# Refining an antibody Fv against ferrous iron transport protein A

The target is ferrous iron transport protein A: MTLRDIKIGGKCKISCIKLRDDTARRLEMLGLTQKTPVQLLNKKKSGAVIVKVRGTRFAFGREIAEGIEVSED

The starting design is an antibody Fv: VH: QVQLPESGPRLVKPSETLSLTCSVSGESISSGDAQYTWIRQHPGKGLEWIGNILNPRFITYSPSLKTRLTISIDTSKNQFYLRLNSATAADTAVYYCARDVLTIDPKSNDIVANVVWGQGTTVTVSS VL: DIVMTQSPLSLPVTPGEPASISCRSSQSLLISSRNALLDWYLQKPGQSPQLLIYLLSNRASGVPDRFSGSGSGTYFTLKISRVEAEDVGVYYCMQTLEDPYTFGQGTKVEIK

Folding the sequences together gives this model.
Amino acid sequence: MTLRDIKIGGKCKISCIKLRDDTARRLEMLGLTQKTPVQLLNKKKSGAVIVKVRGTRFAFGREIAEGIEVSED
Amino acid sequence: QVQLPESGPRLVKPSETLSLTCSVSGESISSGDAQYTWIRQHPGKGLEWIGNILNPRFITYSPSLKTRLTISIDTSKNQFYLRLNSATAADTAVYYCARDVLTIDPKSNDIVANVVWGQGTTVTVSS
Amino acid sequence: DIVMTQSPLSLPVTPGEPASISCRSSQSLLISSRNALLDWYLQKPGQSPQLLIYLLSNRASGVPDRFSGSGSGTYFTLKISRVEAEDVGVYYCMQTLEDPYTFGQGTKVEIK
């Protein structure tokens, strides 16, 4: 299941990142690593998501959101 | 270009409600792309975060203010609001609205901070 | 709440000089070995605060490369390699690790 599959308001944890190496490395530099808690705040028709990680809000486009695999809490 | 003008009464009497509006232009707040934030700055002092709203389900308040504080949104008017009940002189400040979110540009892989502040509006609480 | 403490609170400078402002947090802001949820803002006289540095060391759009941010888990530094007259104002650090977001007290940079 990916970040796109989480219900709005749902909490999850990152299990792995299936994106090109440079994108995955960038996400890891932002602290988006295995077992990192994430809360989904919004989903857009375009496929973009807004998430809360710690105190920070990220907007990820569809490609990035579909490449972040998660497990529900 | 996103702009965030603040508006509301400049003078509020003690015990009354301080009410401010942030009008968002250059984007639709119903899109849910960013969070919108209220910050204030007391005379001659630093900045204080008041709270933020993404949508009606996700509102966060400063613990020191939350018993008096309501932040709300009206997507049809593209506005969000601050209400602070039981105003005192300590609430005299310049009030800012702001918008922020971090994104990753899918082509460049750069982290982009999308931060815009309004110009601020001064509210004086005085008897 | 995470307490942010800036030093110095007032920093008179001469144009062309380097300047350094520190910020200390009451708990670690690290999110990885090389990154922290620490931002820097500049409020020029009569203006709104503007984002200068985000995520420890990333310059916001349009910010000159004379500004740099660095730090470790609880201690952070903003450096201006050569101060210019347009750099006067109040500098704030801010943490976004947890709600409520909190700011340092501000450092007023002014020309001697």

All structures and binding effects here are computed, and none has been measured. Binder residues carry H: (heavy chain) or L: (light chain), while target residues have no prefix. Numbering is sequential along each chain.

CDR-H3 lies along the target strand from T56 to F60, making backbone hydrogen bonds with it, and reaches the helix bearing L27 and L30. CDR-H2 covers I8, L41 and I50, while H:D33 forms a salt bridge with K44. On the light chain, CDR-L1 meets the end of that helix, and CDR-L3 holds G55 and pairs L:D99 with K52 and R57.

## The light chain at R54 and G55

The first variant is L:L37->A, which shortens a CDR-L1 leucine resting against R54. Per the run, it appears neutral for predicted binding, so the starting design remains the running best. Alanine makes no lasting contact, and H:N52 and H:L54 lose their links to R57 and I50, while H:D33 settles against K44. The leucine's packing seems dispensable.

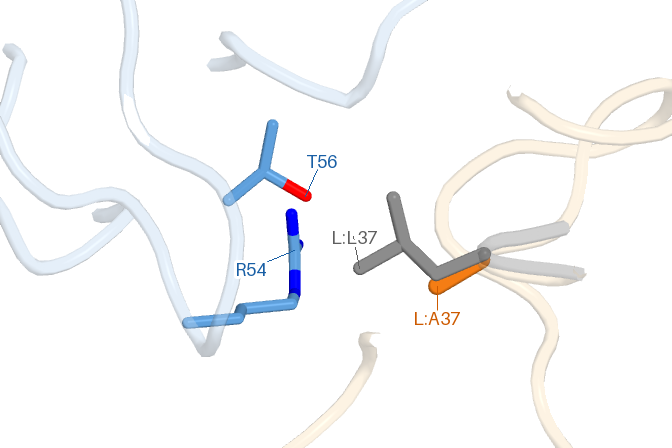
L:L37->A beside R54 and T56, with the old side chain gray, the new one orange and target residues blue. These views use one predicted model apiece and draw its polar contacts as dashes; some don't hold up in repeat predictions, and the text doesn't count them.

Next, L:L37->N comes with H:S31->T and L:Y101->S. The old serine's backbone bonds to K44, and the tyrosine lies against G55, hydrogen bonding to its backbone and to R57. Predicted affinity is retained from the running best, and nothing is carried forward. L:N37 bonds to T56 and the R54 backbone, but H:T31 only grazes K44 and L:S101 loses its hold. Gains and losses may cancel.

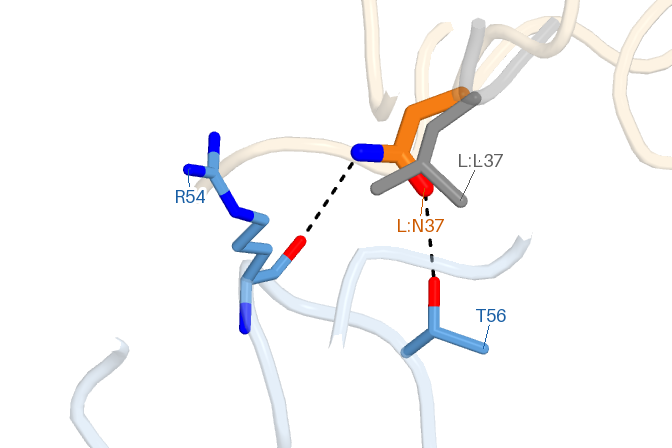
L:L37->N with R54 and T56.

## CDR-H3 and its neighbors

H:L102->M changes a residue that packs against T56 and F58 and pairs with the backbone of R57 and A59. It comes with H:R57->Y and L:S32->L, at residues bonded to the backbones of I8 and M29, respectively. Our model suggests that the trio hinders recognition of the target, and it is dropped. The complex cannot be placed reliably, so contacts offer no explanation.

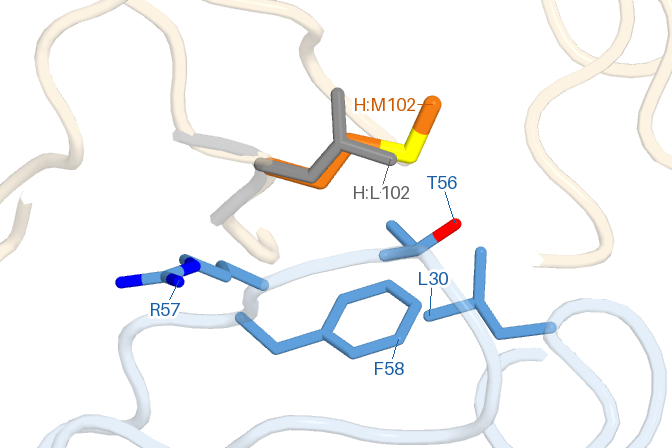
H:L102->M with L30, T56, R57 and F58.

H:I104->L alters the residue nestled among L27, L30, F60 and I64. Alongside it are H:P106->D, at a proline that skims R20, and L:Y101->H, at the tyrosine on G55 and R57. Predicted binding strength seems higher than for the running best, and all three are adopted.

H:L104 trades L30 for R26 and adds backbone pairing with A59. H:D106 lies against G61 and I64, and L:H101 keeps only the bond to G55. Leucine's different branching may let the loop sit closer to the strand, though no mutation can be credited alone.

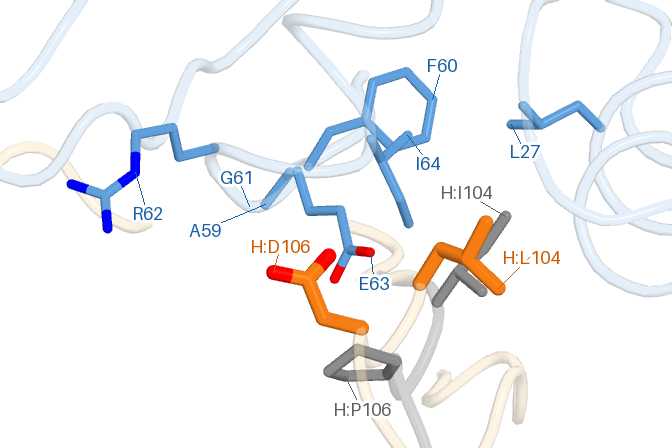
H:I104->L and H:P106->D with L27 and the stretch from A59 to I64.

The next variant combines H:T103->W, H:I111->L and L:I31->Q. The old residues touch, in turn, A59, L30, and the patch formed by L30, G31 and R54. According to the structural model, the set decreases binding and is discarded. The tryptophan adds A48 and the leucine keeps L30. The glutamine bonds to the L30 backbone but leaves R54, and H:N109 loses a bond to D22. A polar amide may suit that patch poorly, although the blame could be shared.

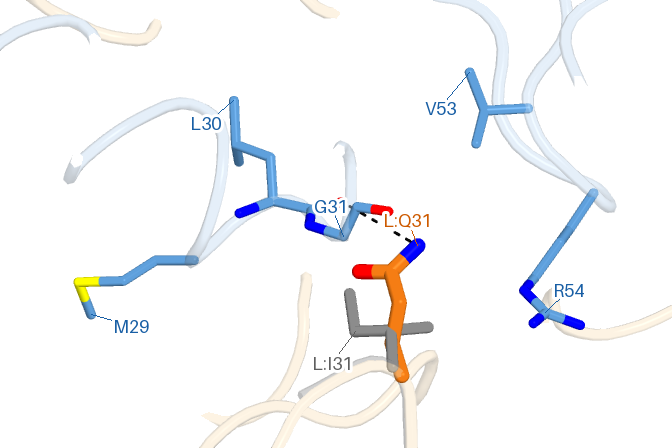
L:I31->Q with M29, L30, G31, V53 and R54.

## CDR-H2 and nearby loops

H:F58->W enlarges a ring that covers I8, G9 and L41, while H:T60->Q replaces a threonine at the fringe of R57. Per the run, the pair appears to compromise predicted binding and is not kept. Glutamine gains a hydrogen bond to K52, but tryptophan retains only L41. The larger ring probably fits this surface less well.

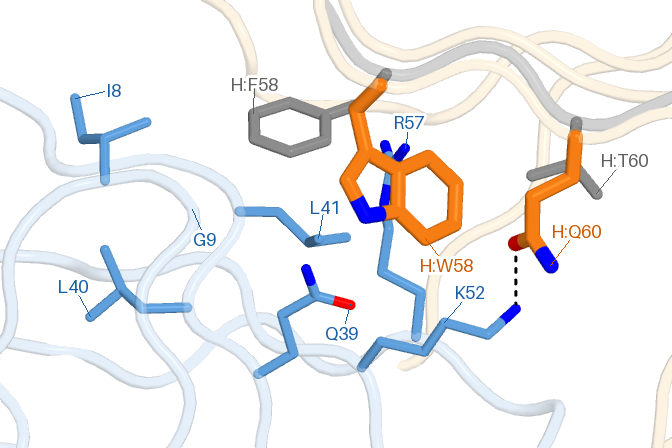
H:F58->W and H:T60->Q with I8, G9, L41, K52 and R57.

H:N52->W and L:H101->S replace hydrogen-bond partners of R57 and the G55 backbone, respectively. Predicted affinity is diminished versus the running best, which stands. Tryptophan packs against K52 and R57, while serine has no stable partner. Serine here was tolerated in an earlier combination, so bulk beside these charged residues is the likelier, though unproven, culprit.

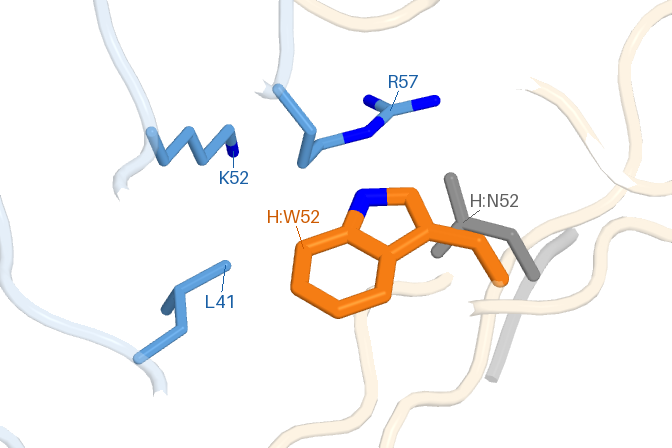
H:N52->W with L41, K52 and R57.

H:N55->P changes a residue that brushes L41, and L:I31->V trims the side chain on L30, G31 and R54. Our model suggests that the pair enhances recognition, making it the running best. Proline has no lasting contact, valine keeps the whole patch, and neighboring L:S32 now packs against M29 and bonds to its backbone. H:V101 slips off R57. The smaller valine may let CDR-L1 settle closer, or proline may stiffen CDR-H2.

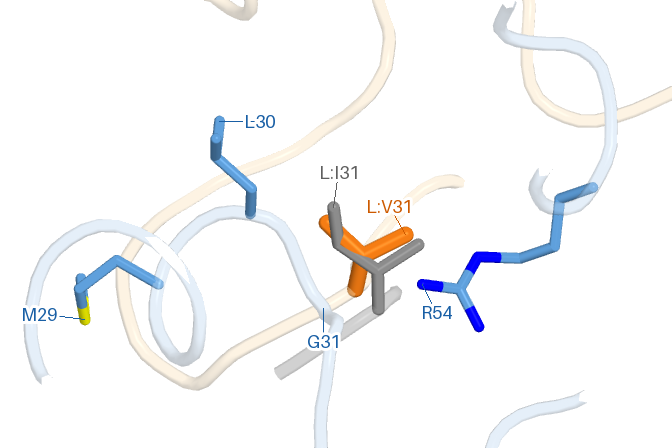
L:I31->V with M29, L30, G31 and R54.

## Along the strand from R57 to F60

H:G32->S alters a glycine whose backbone bonds to N42, and H:L104->A cuts back the leucine on L27, F60 and I64. Predicted binding strength seems lower than for the running best, so both are dropped. Serine loses N42. Alanine pairs with the backbone of A59 and G61 and still touches F60, but no longer reaches L27 or I64. Backbone bonds probably cannot replace that hydrophobic packing, though the serine may also contribute.

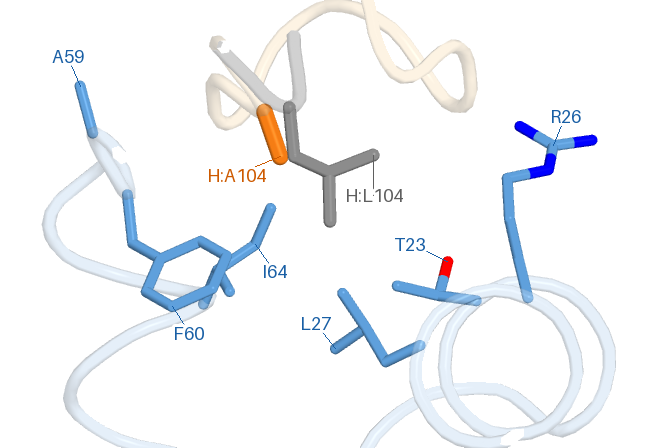
H:L104->A with T23, R26, L27, A59, F60 and I64.

H:V101->Y puts a large aromatic where valine sits against F58 and A59. According to the structural model, it decreases binding, and valine stays. Tyrosine keeps A59 but loses F58, suggesting that this spot suits a more compact side chain.

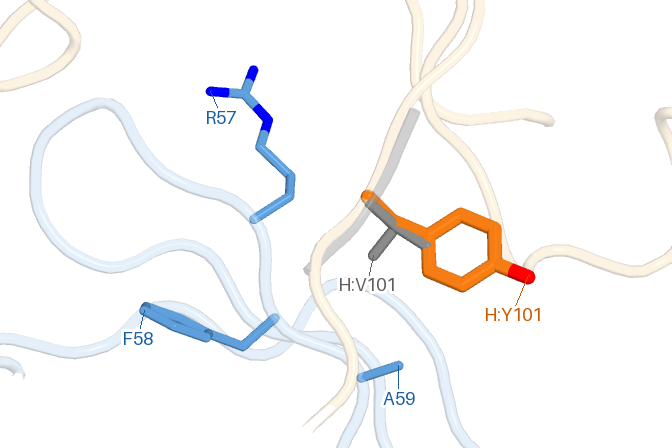
H:V101->Y with R57, F58 and A59.

H:T60->D places an acid where threonine only skirts K52 and R57. Per the run, predicted binding is essentially unchanged, and the mutation is not adopted. Aspartate forms salt bridges with both residues. L:D99 already pairs with them, and charges must shed water to meet, so the net benefit may be small.

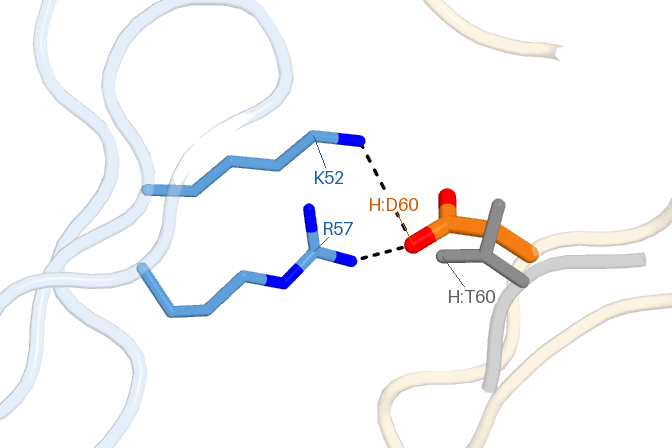
H:T60->D with K52 and R57.

## Around the helix from D22 to L30

L:N35->L replaces a CDR-L1 asparagine that hydrogen bonds to the M29 backbone. Predicted affinity is sharply diminished versus the running best, and the variant is discarded. Leucine packs against L30 but cannot make the bond, and H:D106 leaves G61. Backbone carbonyls at a helix end need water or polar partners, so covering them with a hydrocarbon is probably costly.

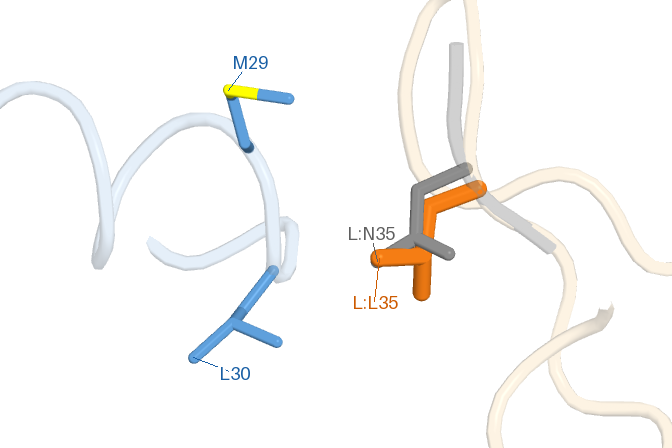
L:N35->L with M29 and L30.

L:N35->S revisits that position, together with H:P56->F, at a residue with no stable contact, and H:N109->T, at an asparagine bonded to D22, T23 and R26. Our model suggests that the combination hinders recognition, so it is set aside. Phenylalanine finds no partner, and serine and threonine only graze the target. Both may be too short to reach their partners, and new backbone bonds from CDR-H3 to G61, R62 and E63 do not compensate.

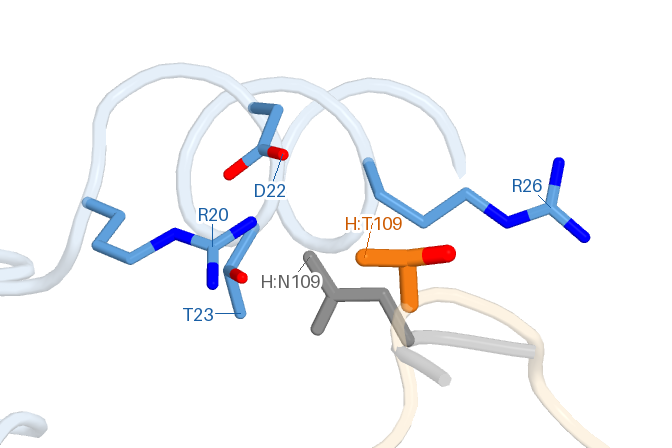
H:N109->T with R20, D22, T23 and R26.

L:V31->K puts a charge in place of the valine on L30, G31 and R54, while L:L55->F enlarges a CDR-L2 residue just within reach of L30. Predicted binding strength seems far lower than for the running best, and neither is kept. Phenylalanine packs against L30, but lysine keeps only R54, and L:S32 loses M29. A positive charge beside an arginine, on an otherwise nonpolar patch, is a plausible cause.

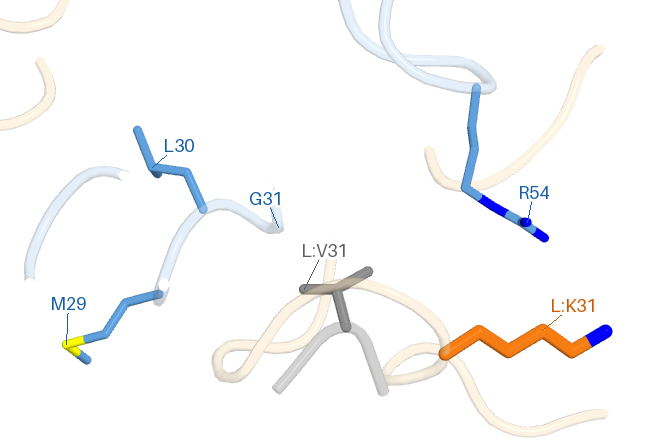
L:V31->K with M29, L30, G31 and R54.

## CDR-H1, CDR-H3 and CDR-L1

H:S31->N changes a serine lightly touching N42 and K44, and H:T103->P replaces the threonine against A59. According to the structural model, the pair greatly decreases binding and is dropped. Both new residues make only glancing contact, H:V101 loses F58, and H:N109 loses D22. Proline sits between H:L102 and H:L104, which both pair with the target backbone, so its rigid ring may distort that stretch.

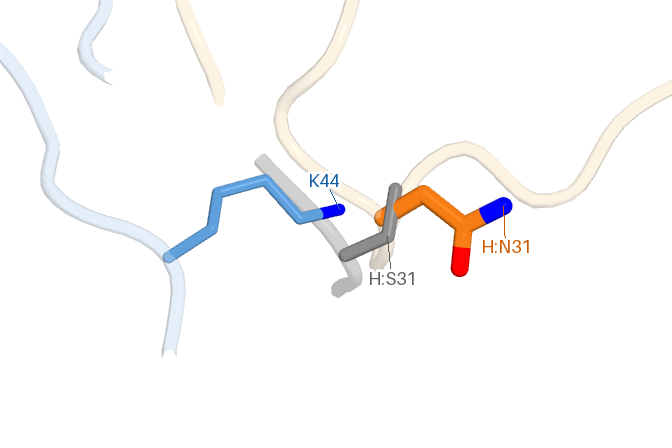
H:S31->N beside K44.

H:V101->I slightly enlarges the valine on F58 and A59, while L:N35->D turns the amide bonded to M29 into an acid. Per the run, the pair appears neutral for predicted binding, leaving the running best in place. Isoleucine keeps F58, unlike tyrosine, and trades A59 for R57. Aspartate gives up M29 for a salt bridge with R26. This position may therefore need a good polar partner more than one particular bond.

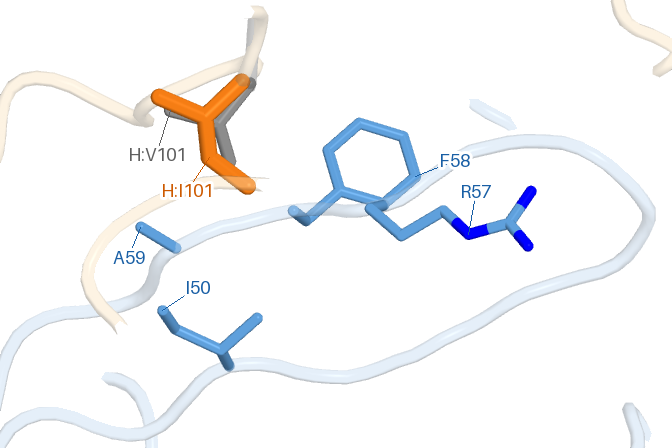
H:V101->I with I50, R57, F58 and A59.

L:V31->N, on its own, makes the residue on L30, G31 and R54 polar. Predicted affinity is diminished versus the running best, so valine is retained. Asparagine holds only R54, L:S32 comes away from M29, and H:L102 loses T56. Together with the glutamine and lysine variants, this points to a need for a compact hydrophobic side chain here.

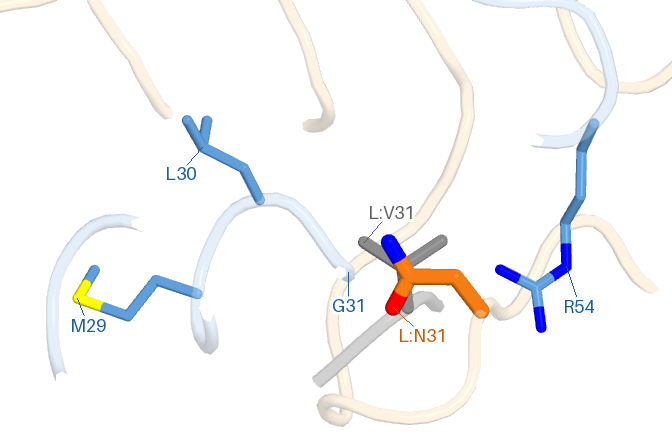
L:V31->N with M29, L30, G31 and R54.

H:Q35->N shortens a CDR-H1 glutamine that packs against R57 and hydrogen bonds to it. Our model suggests that this enhances recognition, and it becomes the running best. Asparagine keeps the packing without the bond, and H:D106 gains contact with E63. The contacts do not clearly explain the gain, though a shorter side chain might ease crowding around R57.

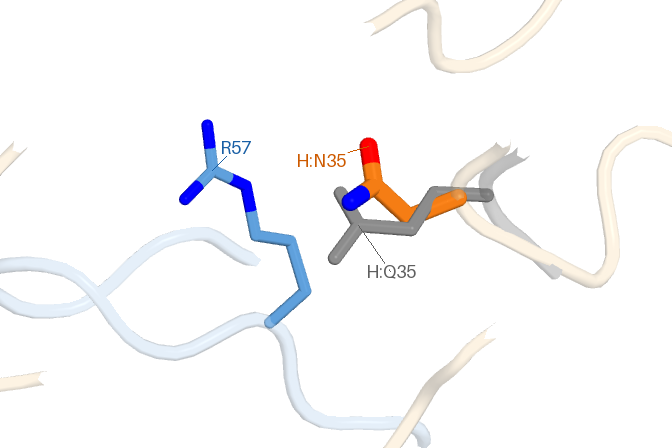
H:Q35->N beside R57.

## What this target wants from a binder

The best design overall carries H:Q35->N, H:N55->P, H:I104->L, H:P106->D, L:I31->V and L:Y101->H. It is predicted to bind far better than the starting design, with a confidently modelled interface.

Its sequence is: VH: QVQLPESGPRLVKPSETLSLTCSVSGESISSGDANYTWIRQHPGKGLEWIGNILPPRFITYSPSLKTRLTISIDTSKNQFYLRLNSATAADTAVYYCARDVLTLDDKSNDIVANVVWGQGTTVTVSS VL: DIVMTQSPLSLPVTPGEPASISCRSSQSLLVSSRNALLDWYLQKPGQSPQLLIYLLSNRASGVPDRFSGSGSGTYFTLKISRVEAEDVGVYYCMQTLEDPHTFGQGTKVEIK

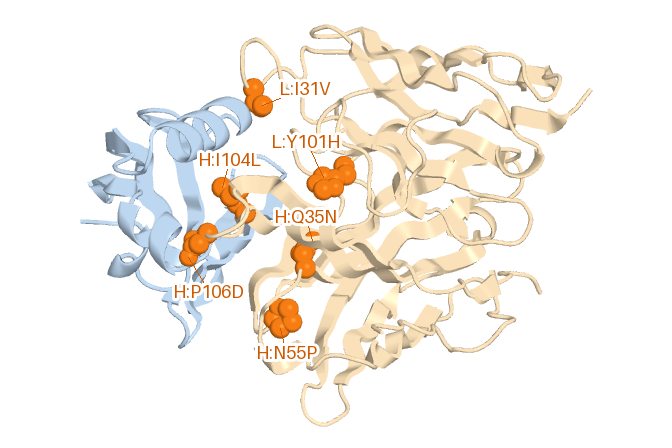
The whole final complex, with the target pale blue, the binder pale orange and side chains that differ from the start as orange spheres.

The predictions favor a CDR-H3 that pairs with the target backbone at R57 and A59 through H:L102 and H:L104. Moderately sized hydrophobic side chains surround this pairing: valine or isoleucine at H:101 against F58, and leucine at H:104 against L27, F60 and I64. Farther out, they favor phenylalanine at H:58 over I8, G9 and L41, and valine at L:31 on L30, G31 and R54.

Polar residues complete the modelled interface. L:S32 and L:N35 bond to the M29 backbone, H:N109 holds T23, and CDR-L3 bonds to G55. H:D33 pairs with K44, and L:D99 with K52 and R57. Beside R57, asparagine is favored over glutamine at H:35, while an extra acid at H:60 brings no predicted gain.

The clearest things to avoid, each tested alone, are leucine at L:35, asparagine at L:31 and tyrosine at H:101. Less certainly, since they came in combinations, the predictions also disfavor lysine or glutamine at L:31, proline at H:103, alanine at H:104, and tryptophan at H:52 or H:58.